Mutating a Helical Minibinder Against Archaeal Ribosomal Protein eL18

The starting design is a 71-residue minibinder whose two helices lie against a stretch of loops and an adjoining helix on its target, the archaeal large ribosomal subunit protein eL18.

Target sequence: MGRKVTGPQDINVRRIIRQLENTRIKVWKEVASYLKKARRKRVEANLGRINRITNDGEVIVIPGKLLGTGMIDKKITIGALSWSKGAKRKAEEAGITLLELSDIVKQNPSGANVKLVC

Starting binder sequence: HKKMTKKEREYLRKRIFRVMEQMERYKKIIRELKKSGLDSKKSKKRFKNAKSDLKEAEKFLKELIKEYKSN

This is the structural model for those sequences.
């Protein structure tokens, strides 16, 4: 089930923002800054777009919602705040790793080789 | 029009193969659901999704093959 952020300053989103800022790493602080923006301005990126701009082995992070539109045939890791049911289904079928933001930052706190998709 | 390197061409072939494998998985799902029946809301939705995914994959495959041949 994809995670959606609703309402002003969802407590779960605030916890993720703190986690990202506590790393003191530029890429994670930039992700946090996107999450602080008004909900209507949050990033949305679909699988088709991600497929066009990535190659096998890349790790990307979306400071927002992953949408299921488009084809994905690349073997990548995607971190996102939330995702649609379609995005999750297609990611599982393609064998790509889909992680919540809290998990991807735990796995790569230095932010090395992480591509920010906004 | 830019000419692909040998490595880029091999990667594109690998991607074409992956899409063909994805398509075969969708076809298998469709066949299995036809045999077992579409008598639940869950099975009907799964069938609809598989057919839509197959059509999307077929279109995408044609694009990849065109790129491969136009090298």
């Amino acid at each position: 089930m994809g995670r959606k952020v609703t309402g002003p300053q969802d407590i779960n989103v605030r916890r993720i923002i703190r986690q990202l800022e506590n790393t003191r790493i530029k890429v994670w602080k930039e992700v946090a800054s996107y999450l602080k923006k008004a909900r209507r301005k949050r990033v949305e990126a679909n699988l088709g777009r991600i497929n066009r701009i990535t190659n096998d082995g890349e790790v990307i992070v979306i400071p927002g919602k992953l949408l299921g539109t488009g084809m994905i045939d690349k073997k990548i890791t995607i971190g996102a705040l939330s995702w649609s049911k379609g995005a999750k289904r297609k990611a599982e079928e393609a064998g790509i790793t889909l992680l919540e933001l809290s998990d991807i930052v735990k796995q790569n706190p230095s932010g090395a080789n992480v591509k920010l998709v906004c | 029009h830019k000419k692909m390197t040998k490595k880029e061409r091999e990667y594109l072939r690998k991607r074409i193969f992956r899409v063909m494998e994805q398509m075969e998985r969708y076809k298998k799902i469709i066949r299995e659901l036809k045999k077992s029946g579409l008598d639940s809301k869950k099975s009907k939705k799964r069938f609809k999704n598989a057919k839509s995914d197959l059509k999307e994959a077929e279109k995408f495959l044609k694009e990849l093959i065109k790129e491969y041949k136009s090298n």

All structures and changes in binding described here are computed, and none has been confirmed by measurement.

From the binder's first helix, Tyr11, Arg15, Arg18, Val19 and Gln22 meet the target's loops at Asp56 and from Met71 to Lys75, while Tyr26 reaches Glu93 on the target helix. From the binder's second helix, Asn49 and Asp53 meet the target's Arg89, Glu56 its Gly70 and Lys90, and Ala57 and Phe60 its Met71. Each candidate is made from the current lead, initially this design, and compared with it.

The first candidate has leucine in place of Gln22, which presumably leaves it on par with the current lead in binding. The glutamine hydrogen-bonds to the backbone of the target's Ile72. Leucine cannot, and rests against the target's Glu93, whose backbone gains a hydrogen bond from the binder's Arg25. Loss and gain may cancel, and the mutation is set aside.

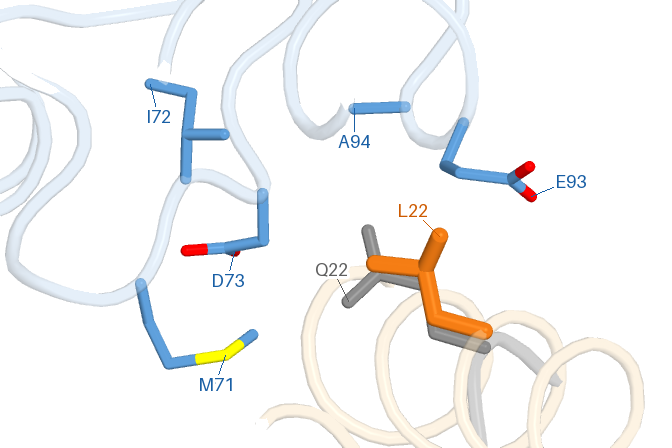
Leucine in place of Gln22 near the target's Ile72 and Glu93, with the old side chain gray, the new one orange and target residues blue. Dashes in these pictures mark polar contacts in a single prediction; the text goes by what most predictions agree on, which may be fewer bonds.

With glutamine in place of Tyr11, the model suggests that recognition of the target is hindered. The tyrosine lies against the target's Asp56 and Lys74 and hydrogen-bonds to both the side chain and backbone of Asp56. Glutamine keeps no lasting contact. Although polar, it probably lacks the reach and flat surface that the ring provides.

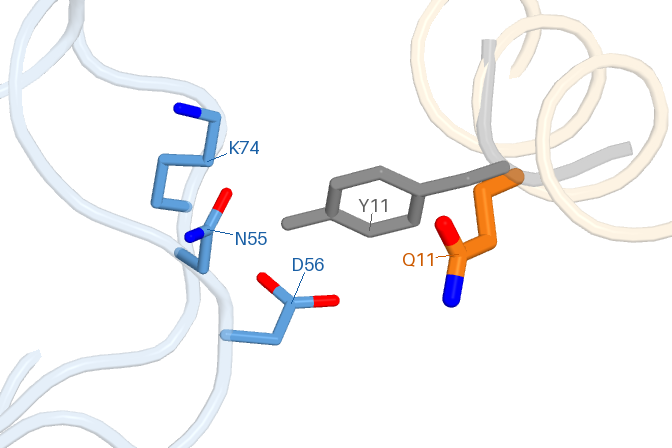
Glutamine in place of Tyr11, with the target's Asn55, Asp56 and Lys74.

If glutamine is introduced in place of Asn49, on the second helix, the predicted verdict is no change. The longer amide keeps the contact with the target's Arg89 and adds a hydrogen bond to it. Such a bond may be worth little when water can satisfy both partners, and Asn49 stays.

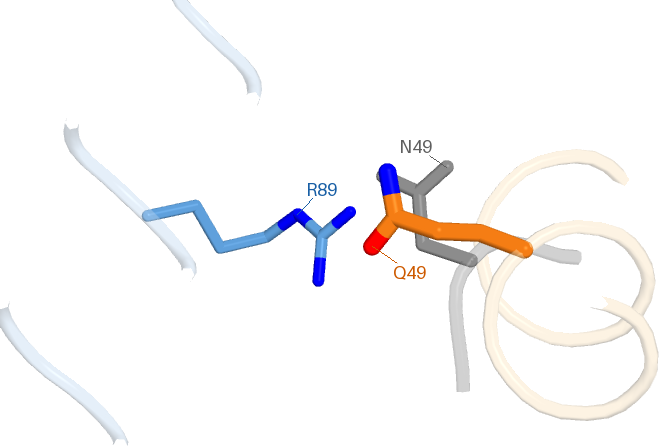
Glutamine in place of Asn49, with the target's Arg89.

A candidate with serine in place of Asp53 is expected to bind about as strongly as the current lead. The aspartate forms a salt bridge with the target's Arg89 but also sits near the negative Glu93. Serine hydrogen-bonds to Arg89 without carrying a charge, so it plausibly gives up an attraction and a repulsion together. The lead is unchanged.

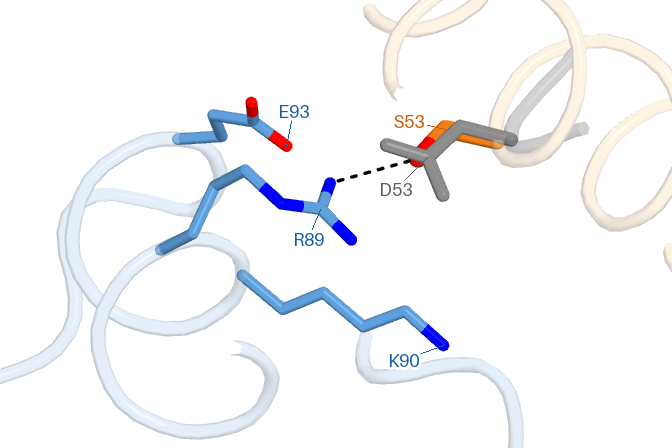
Serine in place of Asp53, with the target's Arg89, Lys90 and Glu93.

Combining arginine in place of Lys14, leucine in place of Gln22 and glutamate in place of Arg25 has a strongly detrimental effect on predicted binding. Lys14 and Arg25 only graze the target's Asp56 and Glu93, respectively, and their replacements hold no contact. Leu22 trades the bond to the target's Ile72 for packing on Ala94. Since leucine alone is tolerated, suspicion falls on the other mutations or the combination.

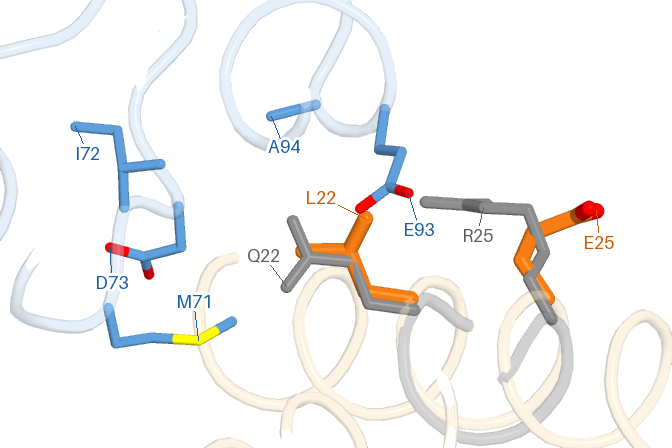
Leucine in place of Gln22 and glutamate in place of Arg25, near the target's Ile72, Glu93 and Ala94.

In silico, the affinity of the candidate with leucine in place of Tyr11 falls far below that of the current lead. The contacts with the target's Asp56 and Lys74 vanish, and a new bond from the binder's Arg25 to the backbone of the target's Glu93 does not compensate. Neither an amide nor an aliphatic side chain replaces tyrosine, which suggests that this site favors a ring and a hydroxyl together.

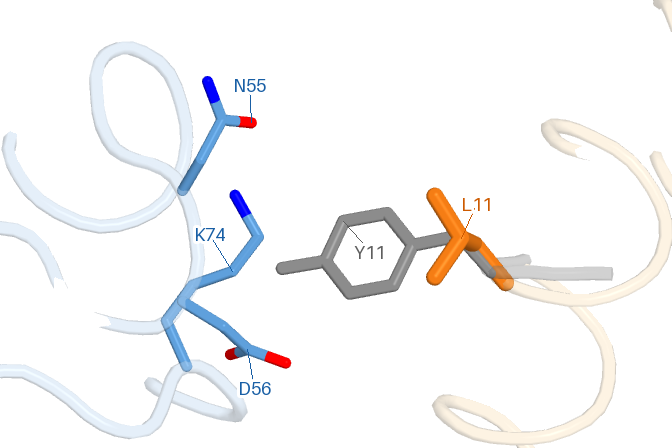
Leucine in place of Tyr11, with the target's Asn55, Asp56 and Lys74.

Leucine in place of Lys14, tryptophan in place of Arg25 and arginine in place of Glu56 presumably make a far inferior binder. The candidate has no reliably modelled placement, so its contacts cannot be read. In the lead, the binder's Glu56 hydrogen-bonds to the backbone of the target's Gly70 and pairs with Lys90. Reversing that charge could be costly, but the mutations cannot be judged separately.

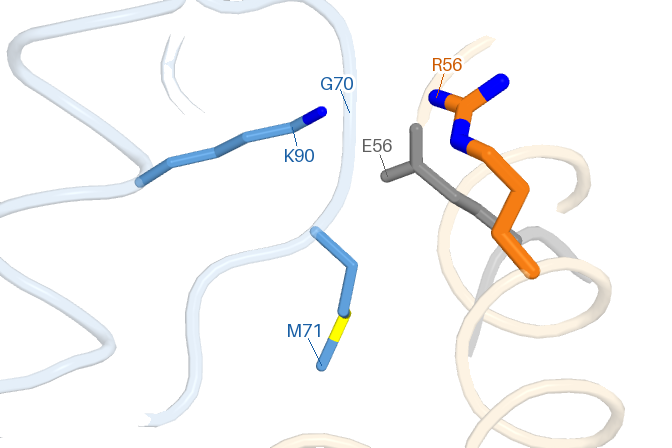
Arginine in place of the binder's Glu56, with the target's Gly70, Met71 and Lys90.

For glutamine in place of Arg18, glutamate in place of Tyr26 and glycine in place of Ala57, the model suggests severely hindered recognition. Again the placement is uncertain. In the lead, Arg18 pairs with the target's Asp56, bonds to the Asp73 backbone and lies against Lys75, while Tyr26 bonds to the target's Glu93 and Ala57 touches its Met71. A lost salt bridge, an acid facing an acid and a helix loosened by glycine could all contribute.

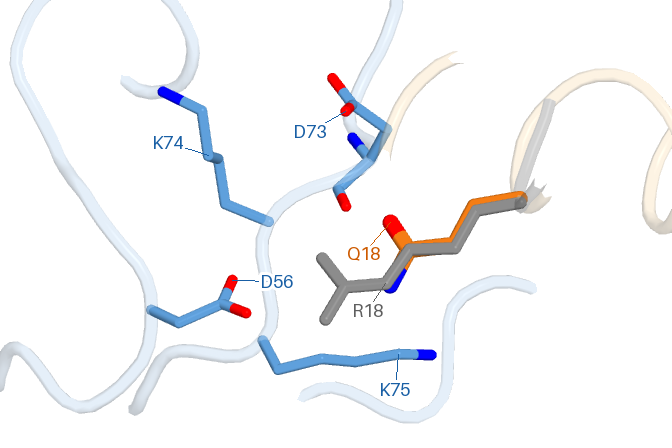
Glutamine in place of Arg18, laid onto the earlier design's pose, with the target's Asp56, Asp73, Lys74 and Lys75.

If leucine in place of Tyr26, arginine in place of Glu56 and methionine in place of Phe60 are introduced together, the predicted verdict is impairment. Leu26 touches the target's Met71 instead of bonding to Glu93. Arg56 still rests on the target's Gly70 but loses the backbone bond and the salt bridge to Lys90, which now pairs with the binder's Asp53. Met60 packs much as phenylalanine does. The binder's Tyr11, Val19 and Asn49 also lose packing while Arg18 and Gln22 gain some, so the cost may be spread across a shifted interface.

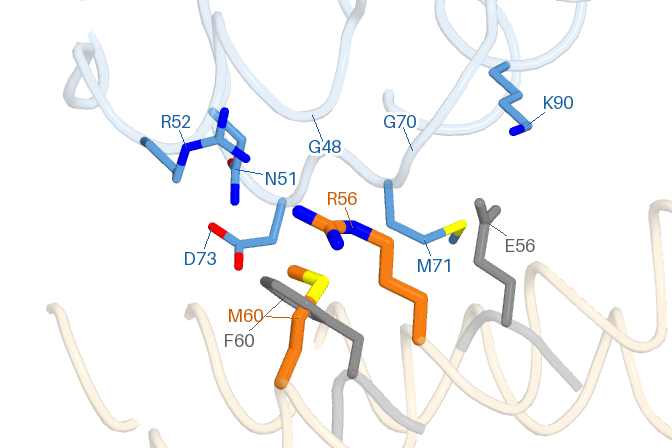
Arginine in place of Glu56 and methionine in place of Phe60, near the target's Gly70, Met71, Asp73 and Lys90.

The candidate with glutamate in place of Lys14 is computed to bind about as well as the current lead. The lysine only brushes the target's Asp56, and glutamate puts a like charge nearby at no evident cost. Position 14 therefore seems peripheral, and the lysine stays.

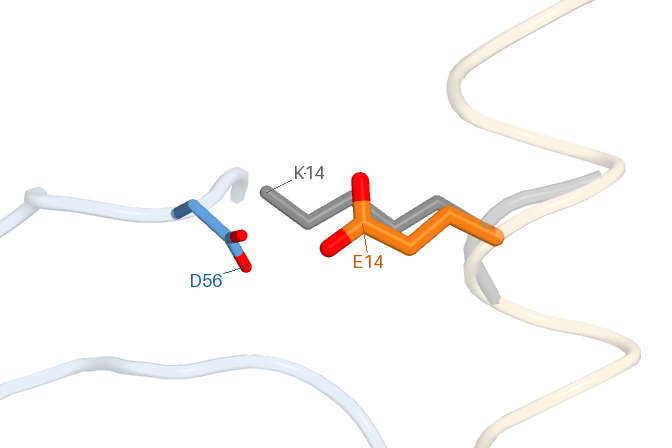
Glutamate in place of Lys14, with the target's Asp56.

The joint effect of lysine in place of Gln22, asparagine in place of Arg25 and histidine in place of Glu56 is predicted to be strongly detrimental. Lys22 touches the target's Met71 without bonding to Ile72, and Asn25 holds no contact. His56 keeps the packing on the target's Gly70 but neither the backbone bond nor the salt bridge to Lys90. The binder's Tyr11 and Tyr26 also lose hydrogen bonds, and Arg18 leaves the target's Lys75. Every candidate lacking the binder's Glu56 has fared worse, though always with other mutations present.

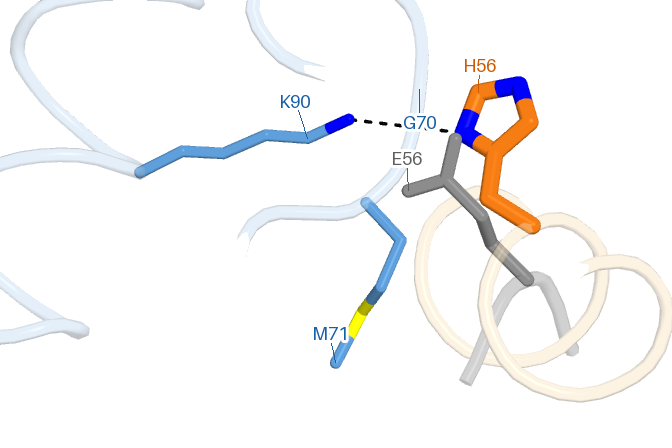
Histidine in place of the binder's Glu56, with the target's Gly70, Met71 and Lys90.

With arginine in place of Lys14, isoleucine in place of Val19 and glutamate in place of Arg25, computed affinity declines. Isoleucine covers the target's Met71 and Asp73 as valine does, the binder's Glu56 gains contact with Met71, and neither Arg14 nor Glu25 engages the target. These contacts do not explain the decline. Both candidates carrying Arg14 and Glu25 lose ground, perhaps because Glu25 is repelled by the target's Glu93, though no variant isolates it.

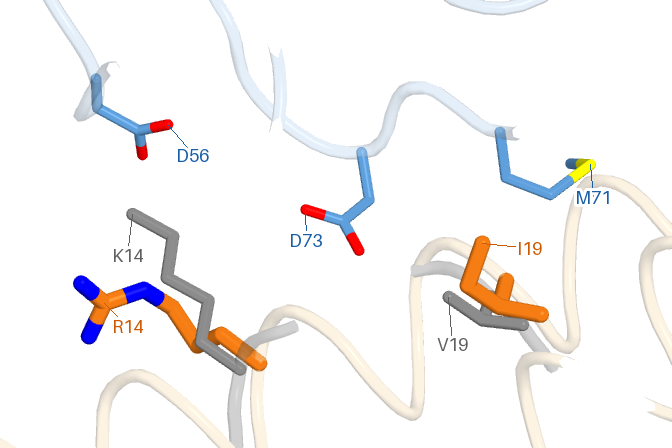
Isoleucine in place of Val19 and arginine in place of Lys14, with the target's Asp56, Met71 and Asp73.

Histidine in place of Phe60 presumably makes the binder superior to the current lead. Phenylalanine lies against the target's Met71 and Asp73 but offers the carboxylate no polar partner. Histidine keeps a ring on Met71 and hydrogen-bonds to Asp73, which likely suits this partly greasy, partly charged patch better. The binder's Tyr11 also gains contact with the target's Asn55, Gln22 with Met71, and Arg25 with the Glu93 backbone. This candidate becomes the current lead.

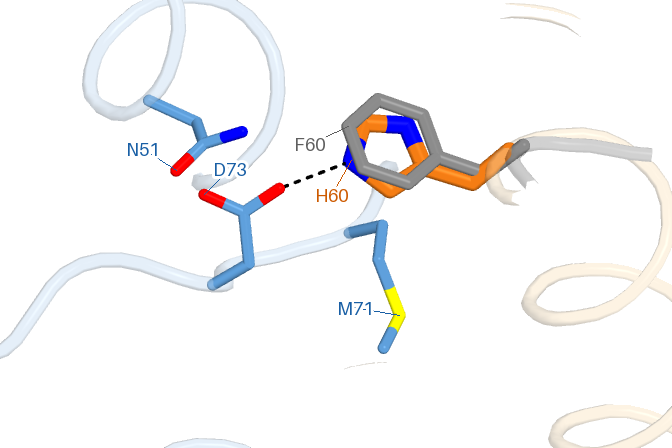
Histidine in place of Phe60, with the target's Asn51, Met71 and Asp73.

When leucine in place of Arg13, lysine in place of Phe17 and leucine in place of Gln22 are added, the model suggests enhanced recognition. Positions 13 and 17 have no persistent target contact before or after, while position 22 moves from the target's Met71 to Glu93. Leucine at 22 made no difference in the starting design, so the gain may depend on His60 or on indirect effects of the other mutations. The contacts do not settle this. All three are carried forward in the new lead.

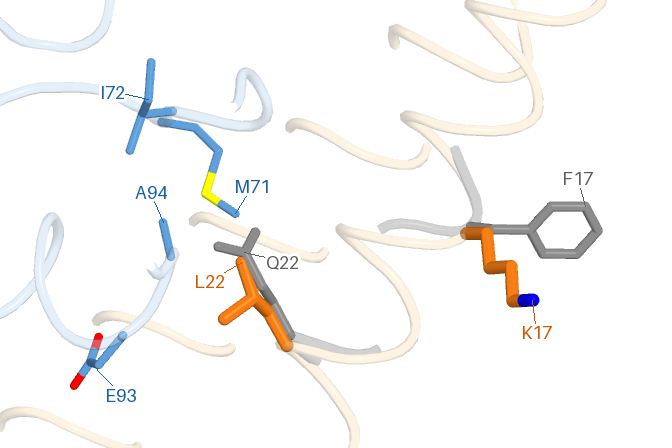
Leucine in place of Gln22 and lysine in place of Phe17, with the target's Met71, Ile72, Glu93 and Ala94.

If leucine is introduced in place of Arg25, the expected verdict is no change. In this lead the arginine hydrogen-bonds to the backbone of the target's Glu93, whereas leucine simply lies against that residue. A positive charge thus seems dispensable here, although Arg25 is retained.

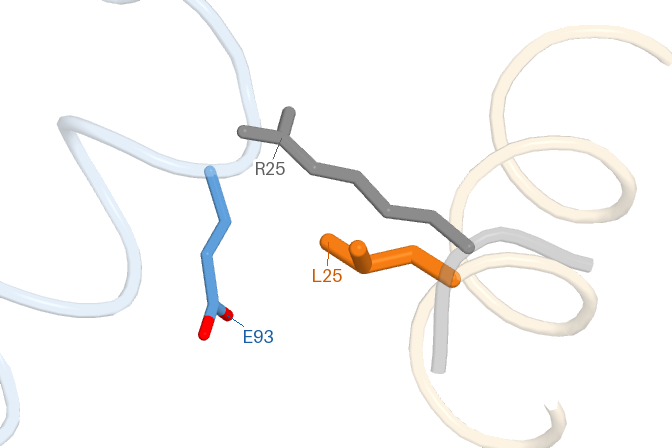
Leucine in place of Arg25, with the target's Glu93.

A candidate with alanine in place of Ser36, glutamate in place of Lys45 and glycine in place of Glu63 is predicted to bind about as strongly as the current lead. None of these positions holds a target contact with either side chain, which probably explains the indifference. The mutations are not kept.

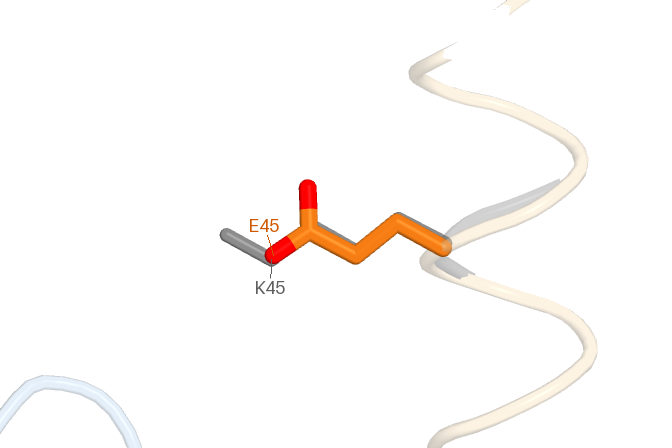
Glutamate in place of Lys45, with no target residue close enough to be drawn.

The modelled effect of glutamate in place of Lys34 is neutral. Neither side chain engages the target from this part of the first helix, so even a charge reversal appears to go unnoticed. The lead stands.

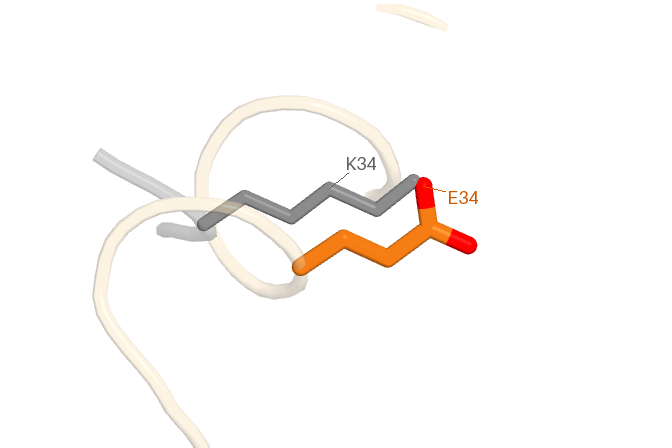
Glutamate in place of Lys34, with no target residue near enough to show.

With glutamate in place of both Lys34 and Lys45 and leucine in place of Phe47, affinity in silico is on par with the current lead. The old and new side chains all stay clear of the target, and these mutations are also left out.

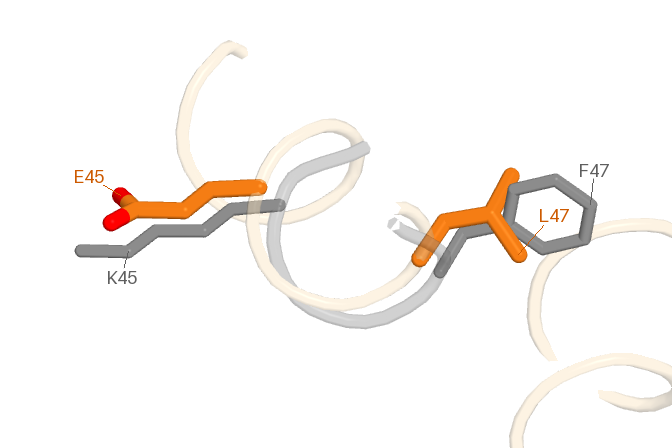
Glutamate in place of Lys45 and leucine in place of Phe47, with no target residue within drawing range.

The best design overall therefore carries Leu13, Lys17, Leu22 and His60. It is predicted to bind better than the starting design, and its interface is modelled with confidence.

Final binder sequence: HKKMTKKEREYLLKRIKRVMELMERYKKIIRELKKSGLDSKKSKKRFKNAKSDLKEAEKHLKELIKEYKSN

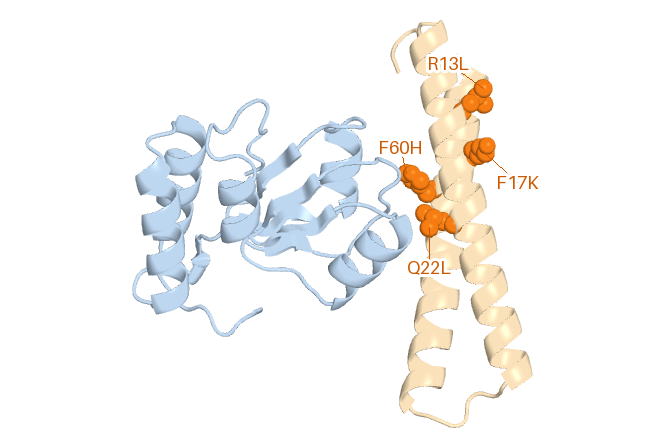
The final complex, with the target pale blue, the binder pale orange and the side chains that differ from the start as orange spheres.

Against this target, the predictions favor a binder that meets the acidic loop residues with rings bearing polar groups. Single mutations give the clearest evidence: tyrosine at binder position 11 for the target's Asp56, and histidine at 60 to cover its Met71 while bonding to Asp73. The favored design also keeps arginines at 15 and 18 for those aspartates, small nonpolar side chains at 19 and 57 on Met71, tyrosine at 26 for the target's Glu93, and glutamate at 56 for its Gly70 and Lys90. Support for these comes only from contacts or combined mutations.

There is more freedom at binder positions 49 and 53, where the polar replacements tried still meet the target's Arg89, and at 22 and 25, where leucine can rest on its Glu93. The mutations tried at 34, 36, 45, 47 and 63 offer no predicted gain. Above all, the predictions argue against replacing the binder's Tyr11 with glutamine or leucine and, less certainly, against removing Arg18, Tyr26 or Glu56 or placing an acid at 25 or 26, opposite the target's Glu93.